Client: The target is Veg protein from Bacillota: MGEREELIRIRSALEKSVGQKVRLTAKKGRKKAVVRHGVIEETFPSIFTVKLDNTIEQLPSSSRRVSYSYTDILTKVIEIAKC

The starting nanobody, numbered sequentially along its chain, is: QVKLEESGGGLVQAGGSLRLSCAASGRTFSTYDMGWFRQTPGKERELVAAIIASDGAAHYADSVKGRFTISRDNAKSTVYLQMNSLKPEDTAVYYCAAMPLGGADFYWGPGTQVTVSS

Modelled complex:
């Protein structure tokens, strides 16, 4: 299966998941994982945005957004699970 | 780091046009995806338009497609939002955003008010 075909499948899955509450796990180096929670907000051709939970570790309440590439999912730099 | 400052907001009659500008300062403007968001009182900021750094692709909310155009000028470190055929429901504070990849928080401008009178 080609990487391009898998990226298309990843993007399609995220497009269908807009509004879904998710847990994002990012590996930071060999030992550390950073866990975040949020809602998939918007998808673009190569990236998507997540509105993070703003109650615990935060910037002003309405501005907590981040973006990731679909390549980050493909290479497992970030893992996403429904919650 | 990057600082953003919006301009071009104001009062306009329905059917009119405005052009918003977002001036960025910082060395890495051309590497950021850039976006425009808007917010009305009591609601969350919503994406209006985004322009992707890697390929220049533009994306729009359904409510503004065909009426708004996002563009960027990397030489001037500026992002624009051309807003045509404005409607009263376009009334909001408009925010420019720089959107770093990899889960870093967005950088936001202070916002500019757009008011569309009927």
């Amino acid at each position: 299966m080609g990487e391009r075909e898998e990226l298309i499948r990843i993007r399609s899955a995220l497009e269908k998941s807009v509004g879904q509450k998710v847990r994002l796990t990012a590996k930071k180096g060999r030992k550390k994982a950073v866990v975040r929670h949020g809602v998939i907000e918007e998808t673009f051709p190569s990236i998507f945005t997540v509105k993070l939970d703003n109650t615990i570790e935060q910037l002003p309440s309405s501005s907590r957004r981040v973006s990731y590439s679909y390549t980050d999912i493909l290479t497992k730099v970030i893992e996403i699970a429904k919650c | 780091q990057v600082k953003l400052e919006e301009s071009g907001g104001g009062l306009v009659q329905a059917g009119g046009s405005l052009r918003l500008s977002c001036a960025a300062s910082g060395r890495t403007f051309s590497t950021y995806d850039m976006g425009w968001f808007r917010q009305t009182p009591g609601k969350e900021r919503e994406l209006v338009a985004a322009i992707i750094a890697s390929d220049g692709a533009a994306h729009y909310a359904d409510s503004v497609k065909g009426r708004f155009t996002i563009s960027r000028d990397n030489a001037k470190s500026t992002v624009y939002l051309q807003m045509n055929s404005l409607k009263p429901e376009d009334t909001a504070v408009y925010y420019c955003a720089a959107m770093p990849l990899g889960g870093a928080d967005f950088y936001w401008g202070p916002g500019t008010q757009v008011t569309v009178s009927s």

Consultant: All structures and shifts in binding here are computed from predicted interfaces, and none is measured.

Client: What happens with valine in place of Tyr32 in the binder's CDR1 and glycine in place of Ala104 in CDR3?

Consultant: The mutant comes out level in the prediction, so the starting design remains the parent. Neither residue at 32 holds a steady contact, and position 104 only grazes the target's Arg65 and Val66 either way.

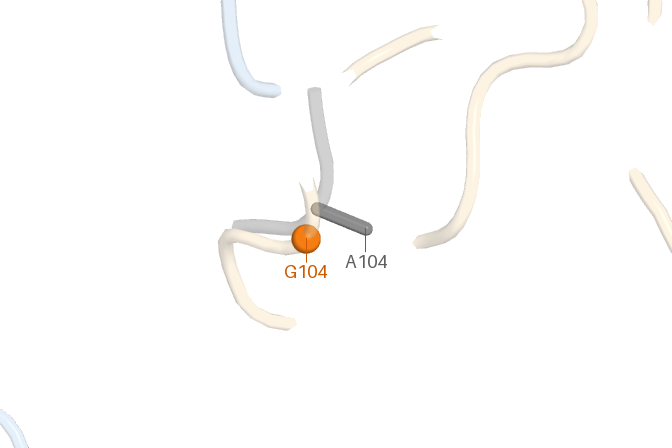
Glycine in place of Ala104, with no target residue near enough to draw; close-ups show old side chains gray, new ones orange and target residues blue. In every panel, a dashed line is a polar contact in that particular model; the text follows the consensus of the predictions, so the two can differ.

Client: What about phenylalanine in place of Asp33 in CDR1, with glutamate in place of Asp105 in CDR3?

Consultant: This mutant comes out ahead in the prediction and becomes the parent. Phe33 adds the target's Phe44 to the aspartate's contact with Ile47, although binder Ile52 loses Ile47. The longer Glu105 keeps the salt bridge to target Arg64 and also lies against Leu52 and Val66. Both plausibly bury more nonpolar surface, so either could be responsible.

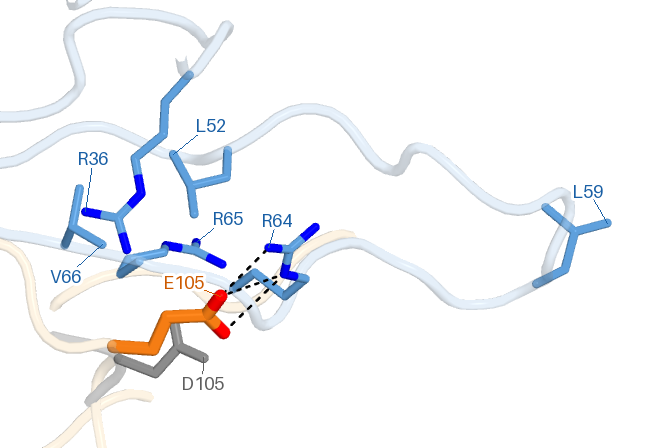
Glutamate in place of Asp105, with the target's Leu52, Arg64 and Val66.

Client: And asparagine in place of Ala104, with histidine in place of Phe106, both in CDR3?

Consultant: The prediction puts it far behind, with no reliable docked position. In the parent, Phe106 rests against the target's Thr49, Arg65 and Val66 and pairs its backbone with Arg65, while Ala104 hardly makes contact. More polar side chains may suit this strand poorly, but their effects can't be separated.

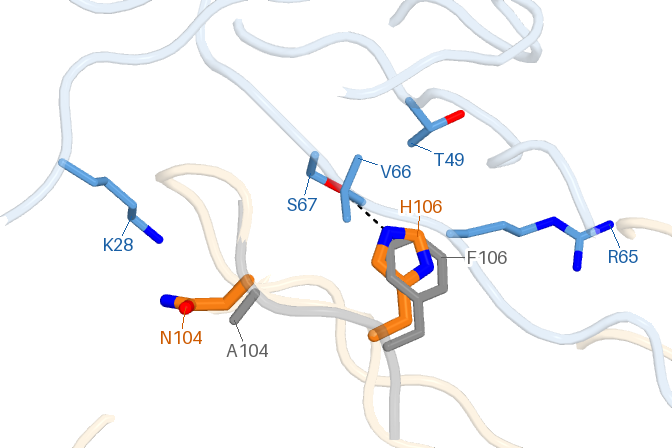
Histidine in place of Phe106 and asparagine in place of Ala104, with the target's Thr49, Arg65 and Val66.

Client: How does valine in place of Tyr32 do alone?

Consultant: It comes out ahead in the prediction and is carried forward. Tyrosine had no stable partner, whereas the compact, nonpolar valine meets the target's Ile47. Binder Ile52 regains Ile47 while Phe33 and Leu101 give it up, and Ala50 leaves target Phe44. I infer a better fit around Ile47, though one that depends on context, since Val32 made no such contact in the first mutant.

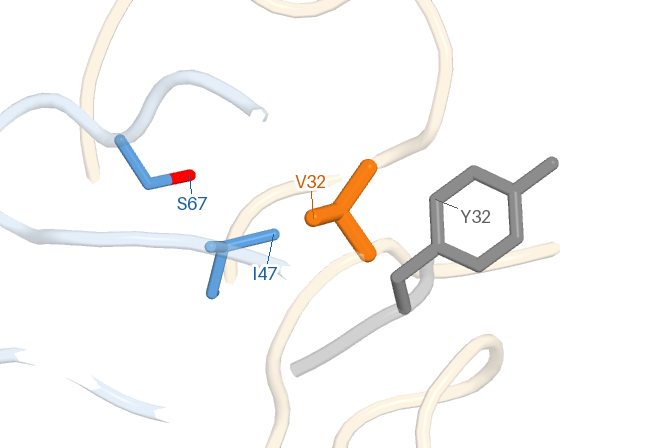
Valine in place of Tyr32, with the target's Ile47 and Ser67.

Client: Suppose we have isoleucine in place of Ser54 in CDR2 and alanine in place of Gly102 in CDR3.

Consultant: That comes out far behind in the prediction. Position 54 trades a hydrogen bond to the target's Ser46 for simple packing. Ala102 brushes target Ser67, and binder Gly103 gains a backbone bond there. The contacts don't explain so large a drop, though CDR3 may need glycine's flexibility at 102.

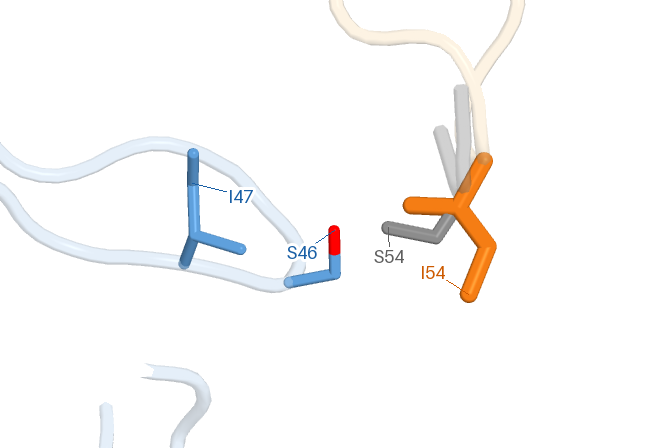
Isoleucine in place of Ser54, with the target's Ser46 and Ile47.

Client: What of glycine in place of Ile52 in CDR2, glycine in place of Ala104 and aspartate in place of Glu105?

Consultant: Predicted binding falls far behind the parent's, and the nanobody shifts. Gly52 has no side chain to cover the target's Phe44 and Ile47, probably leaving a gap in that hydrophobic patch. Asp105 keeps target Arg64 but loses Arg36, Leu52 and Val66, while position 104 stays marginal.

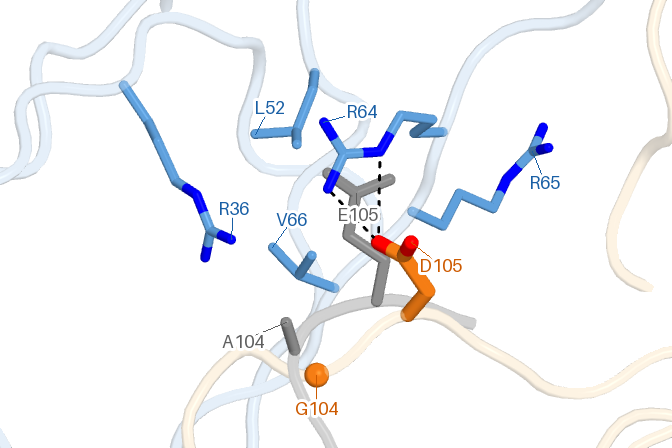
Aspartate in place of Glu105 and glycine in place of Ala104, with the target's Arg36, Leu52, Arg64 and Val66.

Client: And isoleucine in place of Ser54, glycine in place of Leu101 in CDR3, and aspartate in place of Glu105?

Consultant: This mutant also lands far behind in the prediction. The bond from 54 to the target's Ser46 goes, and Asp105 keeps only its bridge to Arg64. Leu101 had no steady partner, and Gly101 gains a backbone bond to target Ser67, but binder Ile52 and Trp108 lose their holds on target Ile47 and Ser63. No single change can be blamed.

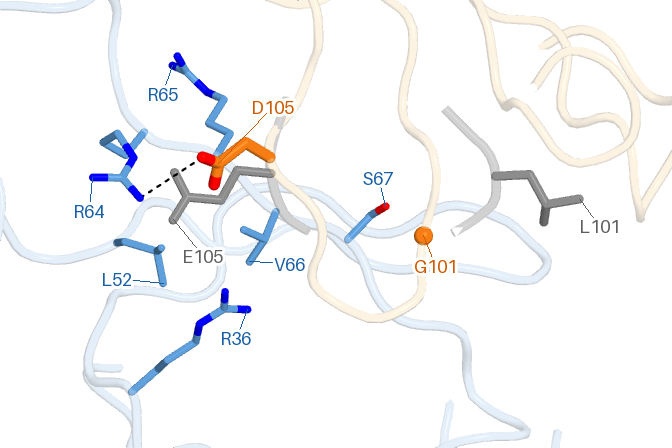
Aspartate in place of Glu105 and glycine in place of Leu101, with the target's Arg36, Arg64 and Ser67.

Client: How about glycine in place of Ser54 and valine in place of Asp55 in CDR2, plus methionine in place of Phe106?

Consultant: It comes out far behind, and the prediction finds no dependable binding position. The parent's Ser54 and Asp55 both hydrogen-bond to the target's Ser46, which glycine and valine cannot do through side chains. The Phe106 ring, which lay along target Arg65 to Ser67, also goes, so two regions are disturbed at once.

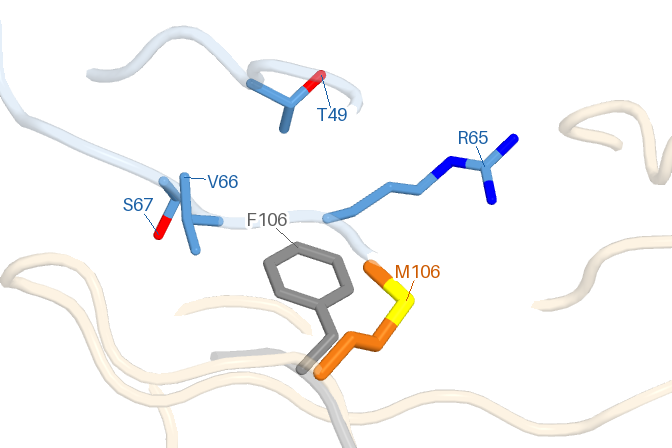
Methionine in place of Phe106, with the target's Arg65, Val66 and Ser67.

Client: What does glutamine in place of Asp55 do, together with tyrosine in place of Phe106?

Consultant: The pair comes out behind in the prediction. Tyr106 keeps the backbone bond to the target's Arg65 and adds a hydrogen bond to Ser67. But the binder shifts, and the longer, neutral Gln55 loses the aspartate's hold on target Pro45 and Ser46. Binder Val32 and Ile52 also leave target Ile47, and these losses may outweigh the gains.

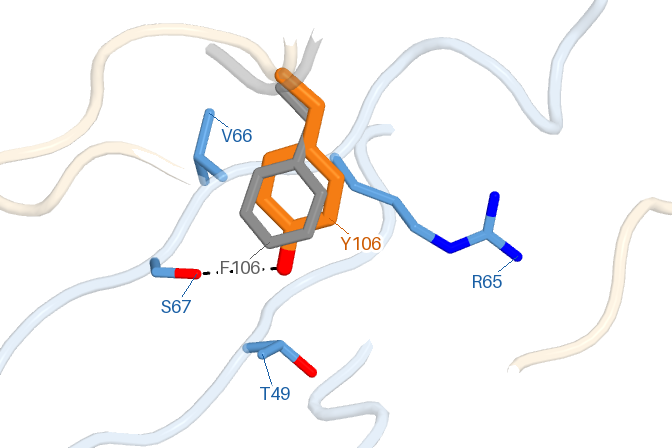
Tyrosine in place of Phe106, with the target's Arg65, Val66 and Ser67.

Client: And isoleucine in place of Ser54, proline in place of Leu101 and alanine in place of Phe106?

Consultant: The prediction places this mutant ahead, making it the parent. Ala106 gives up the target's Val66 and Ser67 but keeps packing and backbone pairing with Arg65. Binder Met99 now reaches target Thr49 and Arg65, perhaps using space the ring vacated, and Pro100 bonds to Ser67 through its backbone. Ile54 and Pro101 only skim the target, and Val32 loses target Ile47. Proline may stiffen CDR3, but credit belongs to the combination.

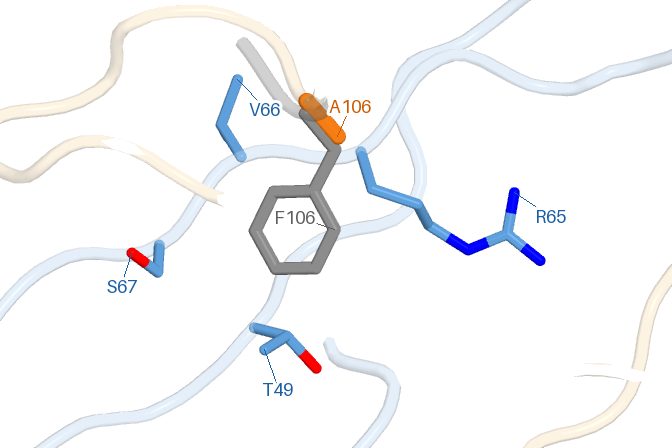
Alanine in place of Phe106, with the target's Thr49, Arg65 and Ser67.

Client: What about aspartate in place of Glu105 by itself?

Consultant: It comes out even in the prediction, so Glu105 stays. Aspartate loses the target's Leu52 but forms salt bridges with Arg36 as well as Arg64. Either acid seems to serve here, which suggests the earlier Asp105 mutants suffered mainly from their other changes.

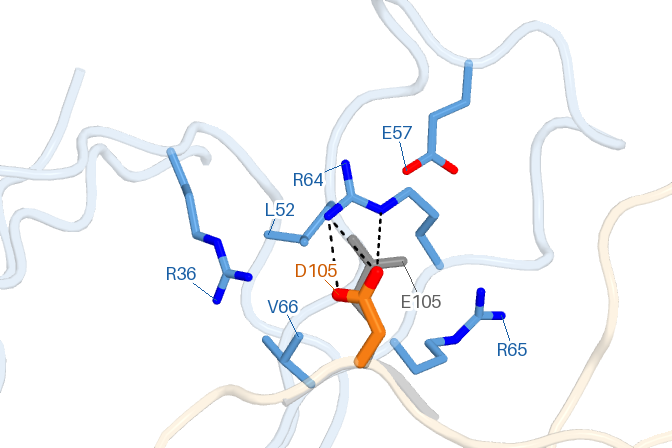
Aspartate in place of Glu105, with the target's Arg36, Leu52 and Arg64.

Client: Take arginine in place of Thr31 in CDR1, lysine in place of His59 in CDR2, and glycine in place of Ala104.

Consultant: That comes out behind in the prediction. Lys59 turns histidine's hydrogen bond with the target's Glu42 into a salt bridge, keeps Phe44 and bonds to the Thr43 backbone. Position 31 still has no partner, and 104 remains peripheral. Binder Trp108 loses target Arg65, but the contacts offer no clear explanation.

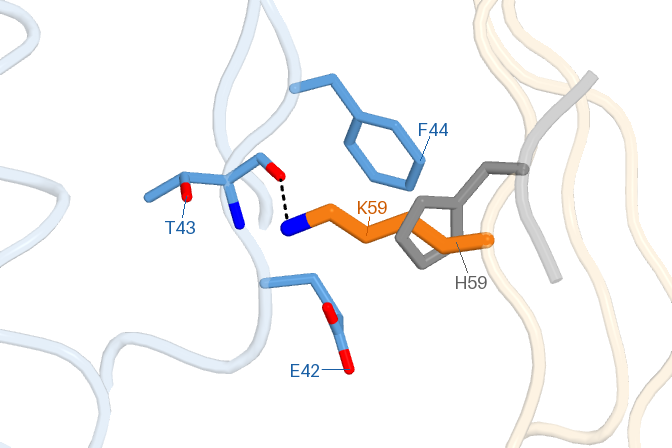
Lysine in place of His59, with the target's Glu42, Thr43 and Phe44.

Client: And tyrosine in place of Ala106 alone?

Consultant: In the prediction it drops far behind. Tyrosine keeps the backbone bond to the target's Arg65 and adds Val66, but binder Met99 loses target Thr49 and Arg65, and Asp55 loses its bond to the Ser46 backbone. The ring probably takes the space that Met99 uses.

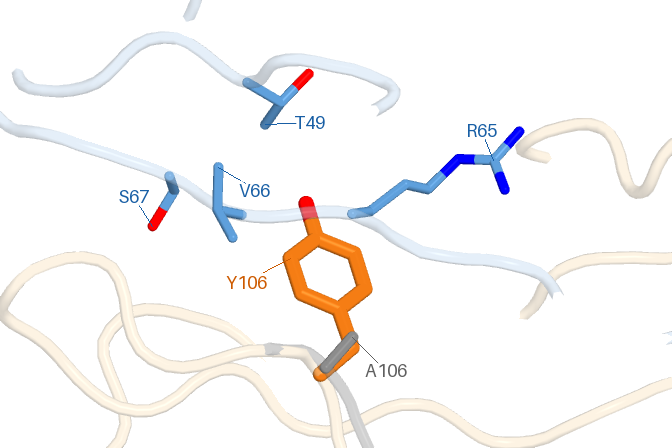
Tyrosine in place of Ala106, with the target's Thr49, Arg65 and Val66.

Client: What if isoleucine in place of Asp55 accompanies tyrosine in place of Ala106?

Consultant: Again the mutant comes out far behind in the prediction, and Met99 loses the same contacts. Ile55 still touches the target's Pro45, but its hydrocarbon side chain cannot hydrogen-bond to Ser46. Since tyrosine alone costs so much, isoleucine's share is uncertain.

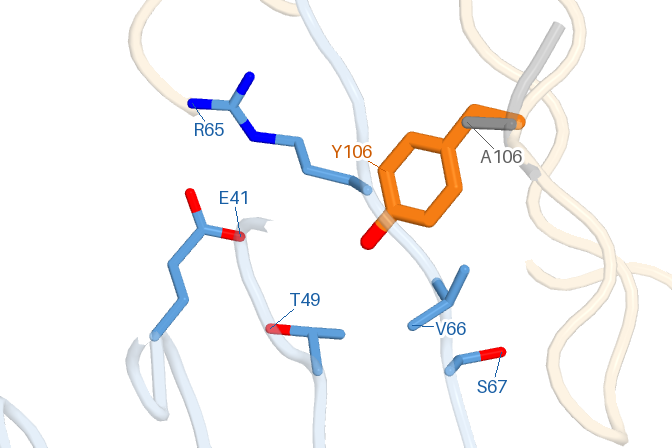
Tyrosine in place of Ala106, with the target's Glu41, Thr49, Arg65 and Val66.

Client: How does arginine in place of Gly103 in CDR3 fare?

Consultant: Far behind the parent in the prediction. Arginine gains a salt bridge with the target's Asp72 and packing against Tyr68 and Ile78, but glycine's backbone pairing with Ser67 disappears. So do the bonds from binder Pro100 to target Ser67 and from Asp55 to target Ser46. Glycine probably allows a close backbone approach worth more than the new contacts.

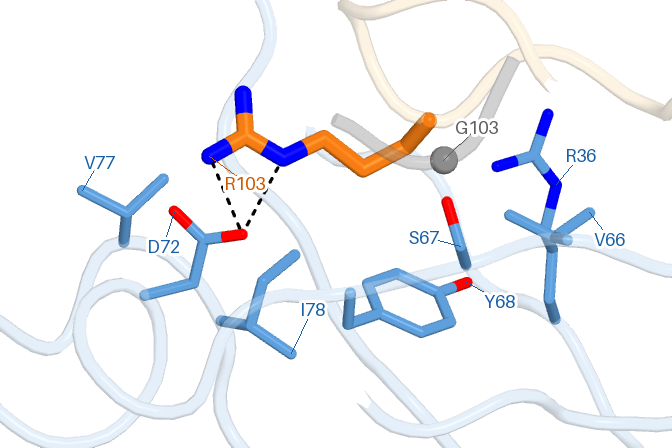
Arginine in place of Gly103, with the target's Ser67, Tyr68, Asp72 and Ile78.

Client: And methionine in place of Phe33, valine in place of Ile52 and valine in place of Ala106?

Consultant: They come out far behind in the prediction, without a trustworthy pose. The parent's Phe33 and Ile52 both lie against the target's Phe44, so losing the ring and shortening the isoleucine may loosen that cluster. Branched valine could also hinder the backbone pairing with target Arg65.

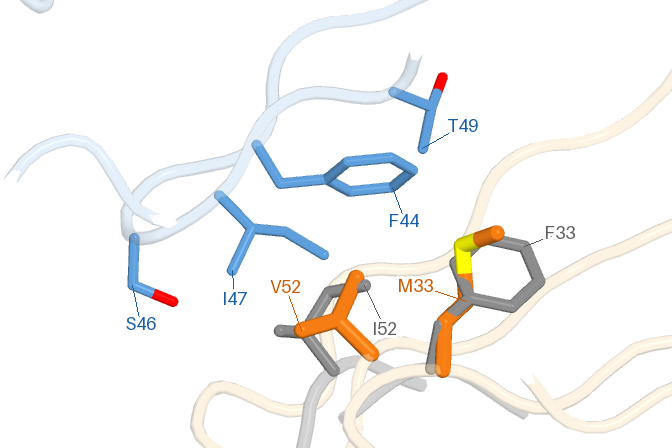
Methionine in place of Phe33 and valine in place of Ile52, with the target's Phe44 and Ile47.

Client: What about valine in place of His59?

Consultant: The prediction has it behind. Valine still touches the target's Phe44 but cannot hydrogen-bond to Glu42, and binder Asp55 lets go of target Pro45 and Ser46. Histidine may help position CDR2 along this loop.

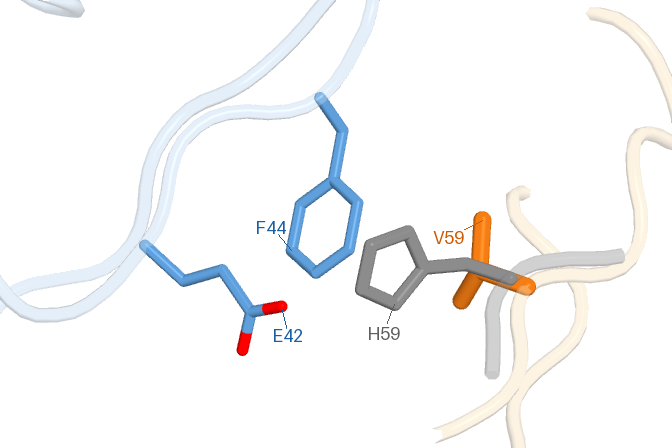
Valine in place of His59, with the target's Glu42 and Phe44.

Client: Which design is best overall?

Consultant: The parent carrying Val32, Phe33, Ile54, Pro101, Glu105 and Ala106. It comes out far ahead of the start in the prediction, with moderate confidence in its interface. Its sequence is: QVKLEESGGGLVQAGGSLRLSCAASGRTFSTVFMGWFRQTPGKERELVAAIIAIDGAAHYADSVKGRFTISRDNAKSTVYLQMNSLKPEDTAVYYCAAMPPGGAEAYWGPGTQVTVSS

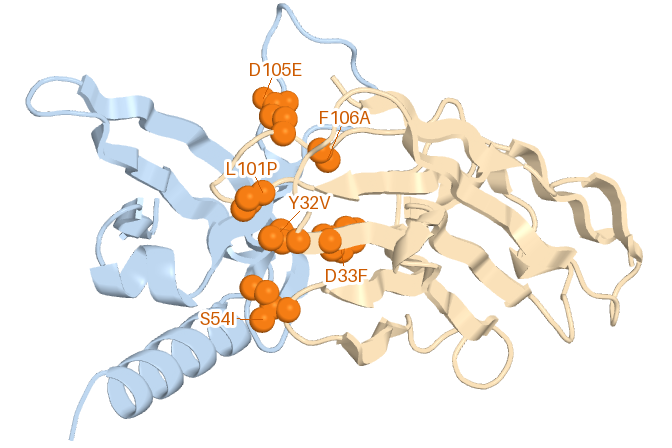
The final complex, with the target pale blue, the binder pale orange and side chains that differ from the start as orange spheres.

Client: What does this target want from a binder?

Consultant: The predictions favor hydrophobic cover for the target's Phe44 and Ile47, supplied by binder Phe33, Ile52 and framework Leu47. Beside that patch they favor hydrogen-bonding partners: Asp55 for target Ser46 and His59 for target Glu42.

Along the target strand from Arg65 to Ser67, they favor backbone bonds from CDR3, with glycine at 103 and a small alanine at 106 that seems to leave room for Met99. Either acid at 105 suits target Arg64, and framework Glu44 pairs with target Lys51.

They disfavor arginine at 103, tyrosine at 106 in this design, and valine at 59. Shrinking Ile52 or replacing Asp55 also looks risky, though both occur only in combinations. Above all, avoid buying a new side-chain contact at the cost of CDR3's backbone pairing or CDR2's hold on the target loop.